Side-chain swaps in a minibinder against endoribonuclease YbeY

The target was endoribonuclease YbeY from Nitrosomonas.

Target sequence: MSTNKQSDTSSQCELKLAIQFATDSIGVPNEQLFRKWVEAALNKPAEVVIRIVDIQEGEALNHQFRGKDAATNVLTFVYSDDAPLFGDIVLCAPIISGEAKQQGKELAAHYAHLTVHGILHLQGYDHISREDAAIMESLETKIITNLNYPDPYAILVTE

Starting minibinder: MVEIEDGKPVVDLTEVPAKEIPEKIKEVLKENGGERVVFVFVKDGKVYLKSANEEQLKLAQLFIRALQKKKVYAQ

A model of the two together, with the target as the first chain:
């Protein structure tokens, strides 16, 4: 049986993706942007929920599952060891918006980086060691710049 | 247990006999104003969720999955 490869796939990875908008925050990317970013980063079959939340829910989740008293920009919950991958990515919109402003980044670019970051964690990348961090950051840079966003790790040298 | 932002607890019906579940649901809804309670059933090792509030259901589903996480990362 020959494969039918006429036309209908830009990606060969099976992806089941749901986006949950649990925030009223301004500037949250739409579902099509999240799908584009996930597909750019994913190289294995996966089922992923991305949930965008406000400060109170972000604080509650970070407290419950990491024992921290504050929200963080992204939480990635990994439920799988091998493909098909299974995970949840929680994005805290007010934190992300504040970071983008403080860092001088376009908001969509910051969401893209954090989304790709979470997808790489789901695929088994980490940044515990310096070597692992370099590998993960290099891959993030490649993916993000290929999406036509600035390198998220570029250092602006000032005089 | 994570308390849902809109203020209602998860009610576990696992040990309620099946024939009593409809009346127990009515009782809980009467006591709690109807729409803000998530009901949880555990049967044969599976978790079943029912809620009149779809956002509470989505959060409860995330919470249940995250209890069985292998890892969690911040950033």

All structures, and all verdicts on whether a swap raised, lowered or preserved binding, were computed rather than measured.

In the first trial, the binder's Lys69→Ile + Ala74→Thr variant was predicted to lose much of its affinity. Lys69, in a loop, had rested against the target's Phe65, Phe77 and Tyr79, and Ala74, in the following strand, against the target's Arg66. The variant could not be placed reliably on YbeY. Both new side chains branch close to the backbone and may have fitted awkwardly, though neither was tested alone. The starting design remained the template, the best design so far and the basis for the next trial.

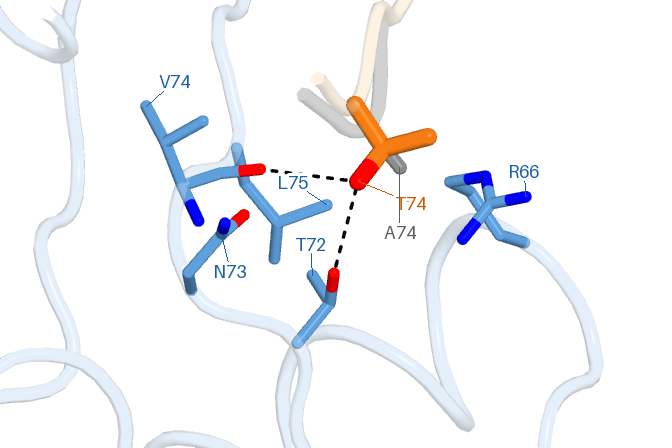
Ala74→Thr, with the old side chain in gray, the new one in orange, and target residues including Arg66, Thr72 and Val74 in blue. The close-ups each come from a single predicted structure, whose polar contacts are dashed; the text goes by what most predictions agree on, which may be fewer bonds.

Ala66→Glu + Lys70→Arg likely made a far looser binder than the template, by the prediction, and left no dependable pose. Ala66, on the binder's second helix, had nestled against the target's Phe65 and Phe77. The binder's Lys70 had formed a backbone hydrogen bond with the target's Val78 and a salt bridge with its Asp81. Arginine keeps that positive charge, so the more plausible problem was a larger, charged glutamate pressed against aromatic rings.

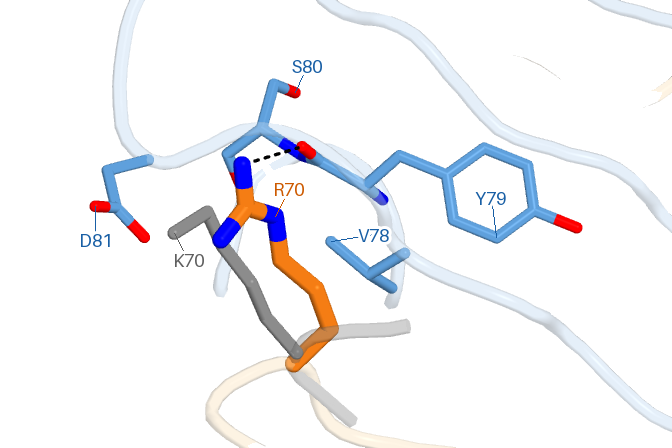
Lys70→Arg beside the target's Val78, Tyr79, Ser80 and Asp81.

Per the model, Lys58→Ile + Lys69→Glu probably impaired recognition of the target severely. In the template, Lys58 touched the target's Gln20, while Lys69 lay among the target's aromatic rings; the variant had no convincing placement. Lysine offers such rings a long hydrocarbon stem and a positive tip, and glutamate is shorter and negative. Replacing Lys69 had now accompanied two large losses, although each time with another swap.

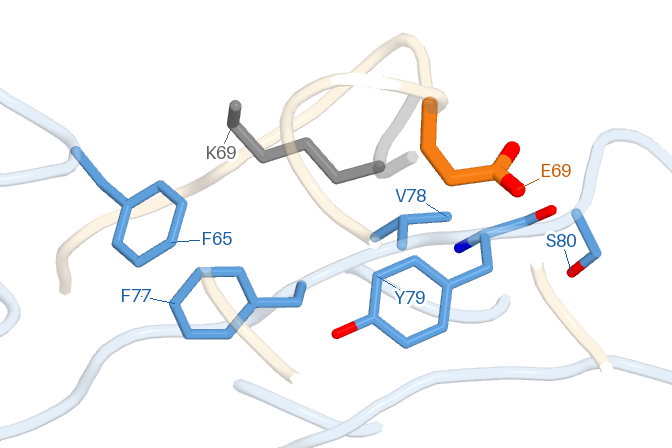
Lys69→Glu with target residues including Phe65, Phe77 and Tyr79.

What Pro22→Ala + Phe63→Trp did to predicted binding was strengthen it. Phe63, on the second helix, had contacted the target's Gln64 and Phe65. Tryptophan kept those neighbors and also reached the target's Ala60 and Leu61, while the binder's Lys24 gained a hydrogen bond to the target's Gln64. The broader ring plausibly helped by covering more of this target helix. Position 22, in the binder's first helix, made no lasting contact before or after, but could have contributed indirectly. Both swaps entered the template.

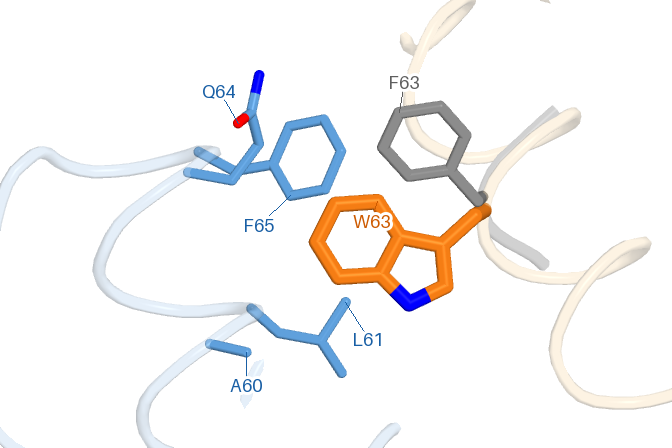
Phe63→Trp against the target's Ala60, Leu61, Gln64 and Phe65.

The Lys58→Glu + Trp63→Tyr variant was expected to lose affinity relative to this new template. Glu58 stayed against the target's Gln20 and added a salt bridge to its Arg51, but Tyr63 no longer reached the target's Ala60. The binder's Lys24 also lost its hydrogen bond, and its Leu62 lost touch with the target's Arg51. The new charge pair apparently did not make up for the reduced packing, and neither swap was kept.

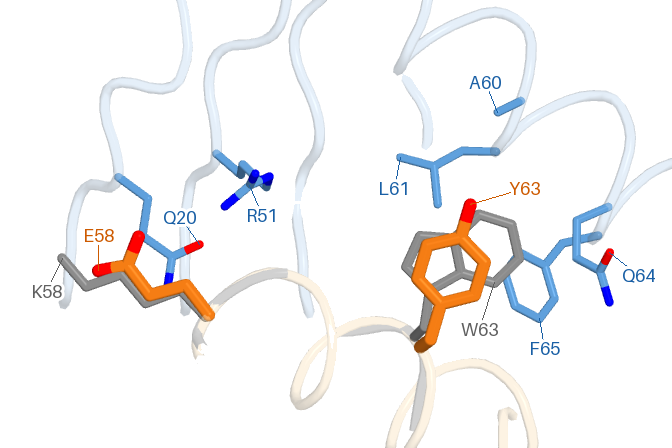
Lys58→Glu + Trp63→Tyr with target residues including Gln20, Arg51, Ala60 and Phe65.

Val72→Ile + Tyr73→Glu likely made the binder much looser in the model, with no trustworthy pose. Val72 had leaned on the target's Phe77. Tyr73 had paired its backbone with the target's Thr76 and lain against that residue and the target's Val78 and His121. Isoleucine adds only a carbon, whereas glutamate trades a broad ring for a charge and is less suited to a strand, making it the stronger suspect.

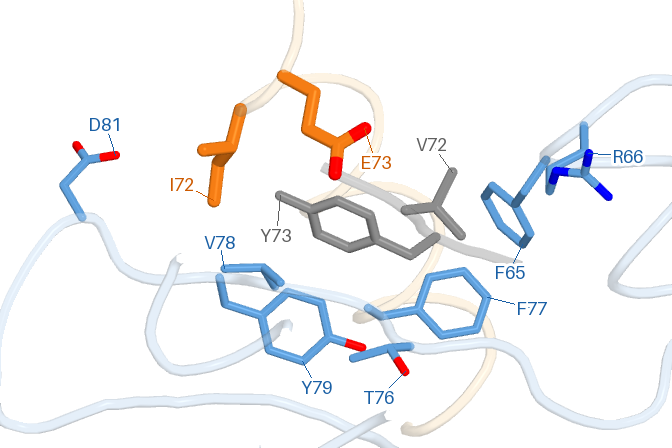
Val72→Ile + Tyr73→Glu laid onto the template's pose, near the target's Thr76, Phe77 and Val78.

According to the model, Leu67→Arg + Gln75→Ala probably impaired recognition. Leu67 had sat against the target's Phe65, which arginine only grazed. At the binder's C-terminus, Ala75 kept the backbone pairing with the target's Val74 but lost contact with its His117 and a backbone hydrogen bond to its His127. The binder's Lys24 and Leu62 also let go of the target's Gln64 and Arg51, respectively. Thinner contact at either site could explain the decline, and the template stayed unchanged.

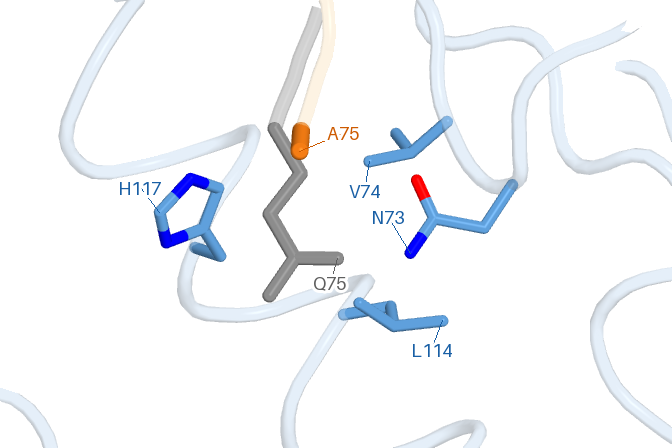
Gln75→Ala near the target's Asn73, Val74, Leu114 and His117.

The computed effect of Arg65→Trp + Ala66→Met was to weaken binding greatly. Arg65 had lain along the target's Tyr79 and formed a salt bridge with its Asp88, which tryptophan cannot do. Methionine is chemically suited to the target's Phe65 and Phe77, but may have been too long for the space alanine occupied. With no reliable structure for the variant complex, both explanations remained conjecture.

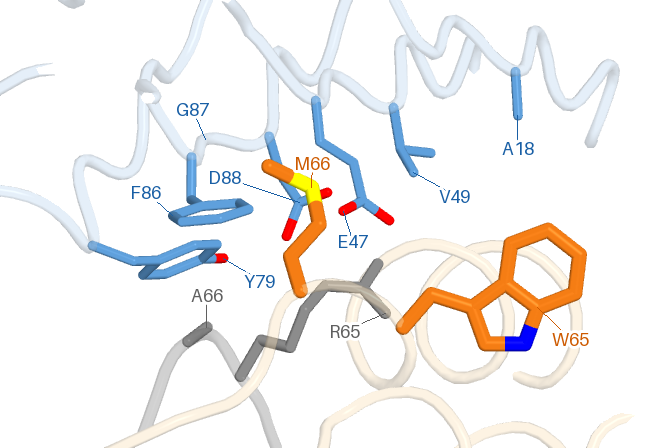
Arg65→Trp + Ala66→Met superimposed on the template's pose, with target residues including Tyr79, Phe86 and Asp88.

The Ala66→Asp + Lys71→Leu variant was predicted to suffer a large drop in affinity, and its position on the target was uncertain. Lys71 had touched the target's Val78 and bonded to it backbone to backbone, something leucine could in principle also do. Aspartate at binder position 66 seemed more disruptive, since burying its charge against the target's Phe65 and Phe77 would mean stripping away water with little in return.

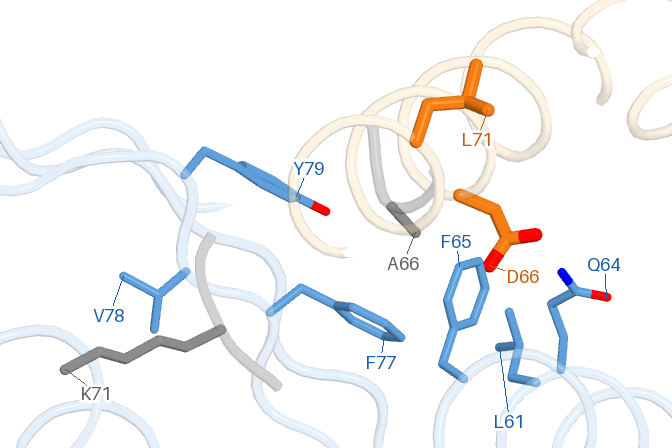
Ala66→Asp + Lys71→Leu laid onto the template's pose, beside the target's Phe65, Phe77 and Val78.

By the prediction, Lys71→Tyr + Tyr73→Asn likely produced a far looser binder that lacked a well-defined pose. Both positions belonged to the binder strand that ran alongside the target's Thr76 and Val78. Asparagine is a poor strand former and too small to cover what Tyr73 had covered. If losing that ring was the cause, adding a tyrosine two residues earlier did not compensate.

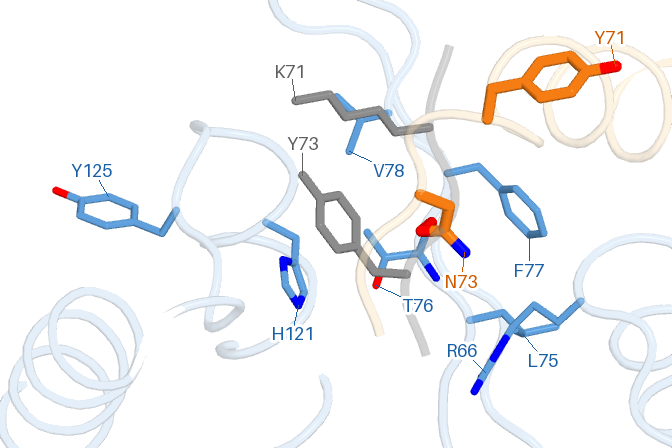
Lys71→Tyr + Tyr73→Asn with target residues including Thr76, Val78, His121 and Tyr125.

Per the model, Leu62→Asn + Arg65→Pro probably did heavy damage to recognition, leaving no credible arrangement of the complex. Leu62 had fitted against the target's Arg51 and Leu61, and asparagine would make that contact polar. Proline removed the charge that paired with the target's Asp88 and, lacking a backbone amide hydrogen, may also have distorted the binder's second helix.

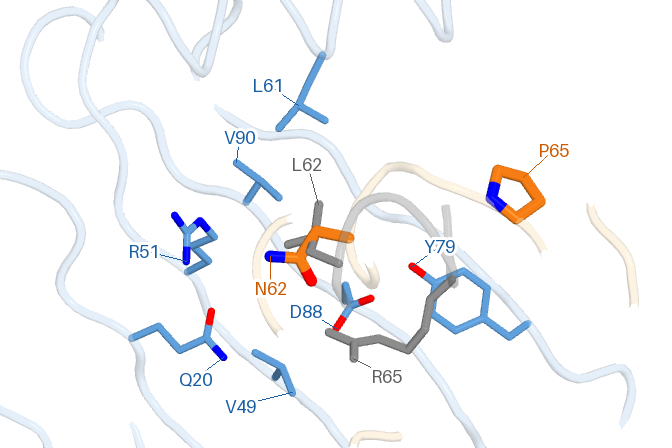
Leu62→Asn + Arg65→Pro overlaid on the template's pose, near the target's Arg51, Leu61, Tyr79 and Asp88.

What Lys58→Asn + Leu59→Asn did to modelled binding was weaken it sharply. The original residues had met the target's Gln20 and Glu57, respectively, while the variant's contacts could not be established. Adjacent asparagines offer less hydrocarbon surface and favor a helix less, but this trial alone could not show which position mattered.

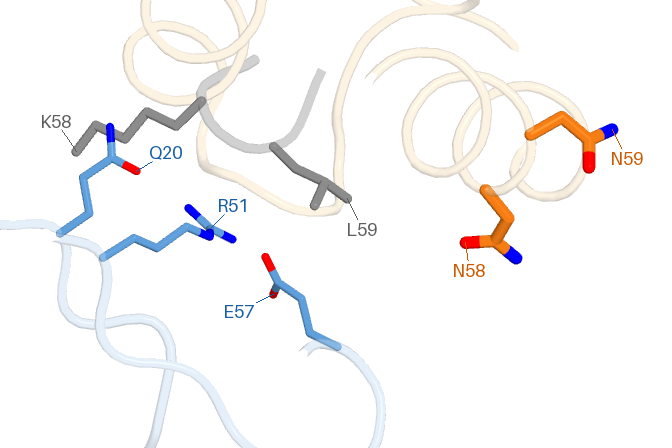
Lys58→Asn + Leu59→Asn laid onto the template's pose, with the target's Gln20, Arg51 and Glu57.

The Leu62→Pro + Ala66→Arg variant was expected to lose a great deal of affinity, and it had no reliable pose. Proline threatened the helix where Leu62 had met the target's Arg51 and Leu61, while arginine brought bulk and charge to the spot facing the target's Phe65 and Phe77. Acidic, hydrophobic and basic replacements for the binder's Ala66 had all now accompanied large losses. That suggested a size limit, although none was tested alone.

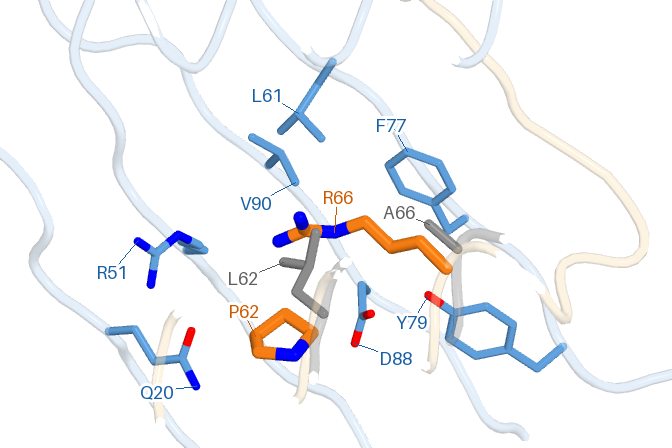
Leu62→Pro + Ala66→Arg among target residues including Arg51, Leu61, Phe77 and Val90.

Val38→Ile + Leu49→Lys likely made a far tighter binder than the template, according to the prediction. These positions, in the binder's third and fourth strands, had no persistent contact with the target before or after. Elsewhere, the binder's Lys19 came to rest on the target's Phe86, and its Lys24 lost the hydrogen bond to the target's Gln64. The contacts did not explain so large a gain; an effect on the binder's own fold was one possibility. Both swaps were carried into the template.

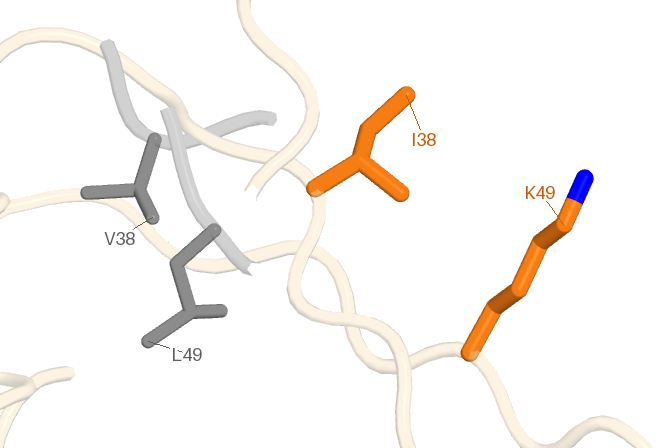
Val38→Ile + Leu49→Lys, with the earlier binder laid onto the variant's pose and no target residue near enough to draw.

In the model, Lys19→Val + Gln75→Pro probably left recognition about as it was. Valine, on the first helix, preserved the contact with the target's Phe86, suggesting that this contact needed no charge. Proline gave up the backbone pairing with the target's Val74, but its backbone still bonded to the target's His117 and now also to His121 and His127. These changes may have balanced out, and the template was retained.

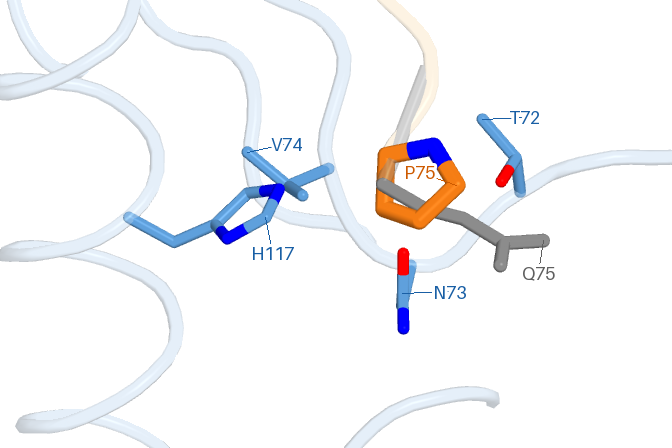
Gln75→Pro beside the target's Thr72, Asn73, Val74 and His117.

The predicted effect of Arg65→Leu + Gln75→Ser was to weaken binding drastically, with no dependable placement on the target. Arg65 had contacted the target's Tyr79 and Phe86 while pairing with its Asp88. Gln75 had bonded to the target's Val74 and His117 through backbone atoms, which serine also has. Since position 75 had just accommodated proline, losing the arginine was the likelier cause.

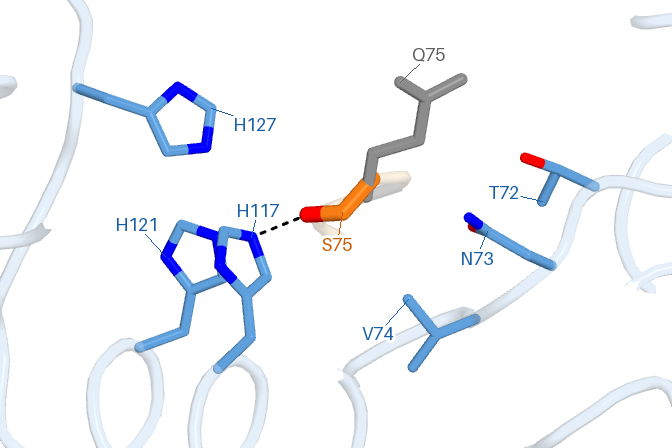
Gln75→Ser with target residues including Val74, His117, His121 and His127.

The Lys58→Asn + Ala74→Glu variant was predicted to keep roughly the template's affinity. Asn58 stayed against the target's Gln20 and added a hydrogen bond to it. Glu74 kept alanine's contact with the target's Arg66 and formed a salt bridge there, along with hydrogen bonds to the target's Thr72 and, through the backbone, His121. The binder's Ala18 met the target's Tyr79, while its Gln75 traded backbone pairing with the target's Val74 for a hydrogen bond to the neighboring Asn73.

The extra polar contacts brought no clear gain, perhaps because they replaced bonds to water, and the swaps were not adopted. Tolerance of Asn58 here did point toward Leu59→Asn as the problem in the earlier asparagine pair.

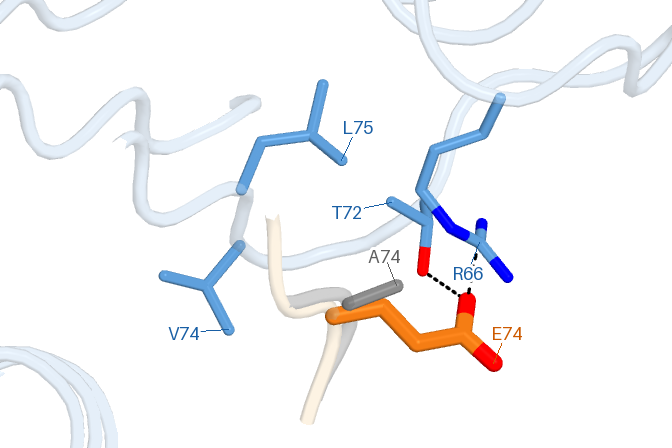
Ala74→Glu near the target's Arg66, Thr72, Val74 and Leu75.

The best design overall carried Pro22→Ala + Val38→Ile + Leu49→Lys + Phe63→Trp. It was predicted to bind far better than the starting design, with a confidently modelled interface.

Final minibinder: MVEIEDGKPVVDLTEVPAKEIAEKIKEVLKENGGERVIFVFVKDGKVYKKSANEEQLKLAQLWIRALQKKKVYAQ

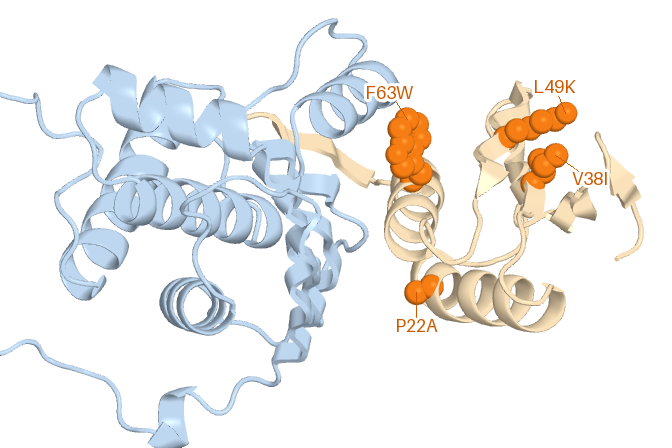
The whole final complex, with the target in pale blue, the binder in pale orange and side chains that differ from the start as orange spheres.

The predictions favored a binder that met YbeY with a helix followed by a strand. On the helix, they favored a broad aromatic ring at position 63, with tryptophan covering the target's Ala60, Leu61, Gln64 and Phe65, and a small alanine at 66 against the target's Phe65 and Phe77. Leucines at binder positions 59, 62 and 67 supplied the surrounding packing, and arginine at 65 paired with the target's Asp88. In the connecting loop, Lys69 lay against the target's aromatic patch.

The favored strand, binder residues 70 to 75, bonded backbone to backbone with the target's Val74, Thr76 and Val78. It presented Lys70 to the target's Asp81, Val72 to its Phe77, and the ring of Tyr73 to its Thr76, Val78 and His121. Binder positions 19, 58, 74 and 75 accepted some substitutions, and away from the interface Ile38 and Lys49 were favored together.

Because every swap came with a partner, these preferences for single positions remained inferences. The predictions argued against bulk or charge at binder position 66, proline in the contact helix, polar replacements for its leucines, and giving up Arg65, Lys69 or Tyr73. Variants that added a salt bridge were not predicted to bind more tightly.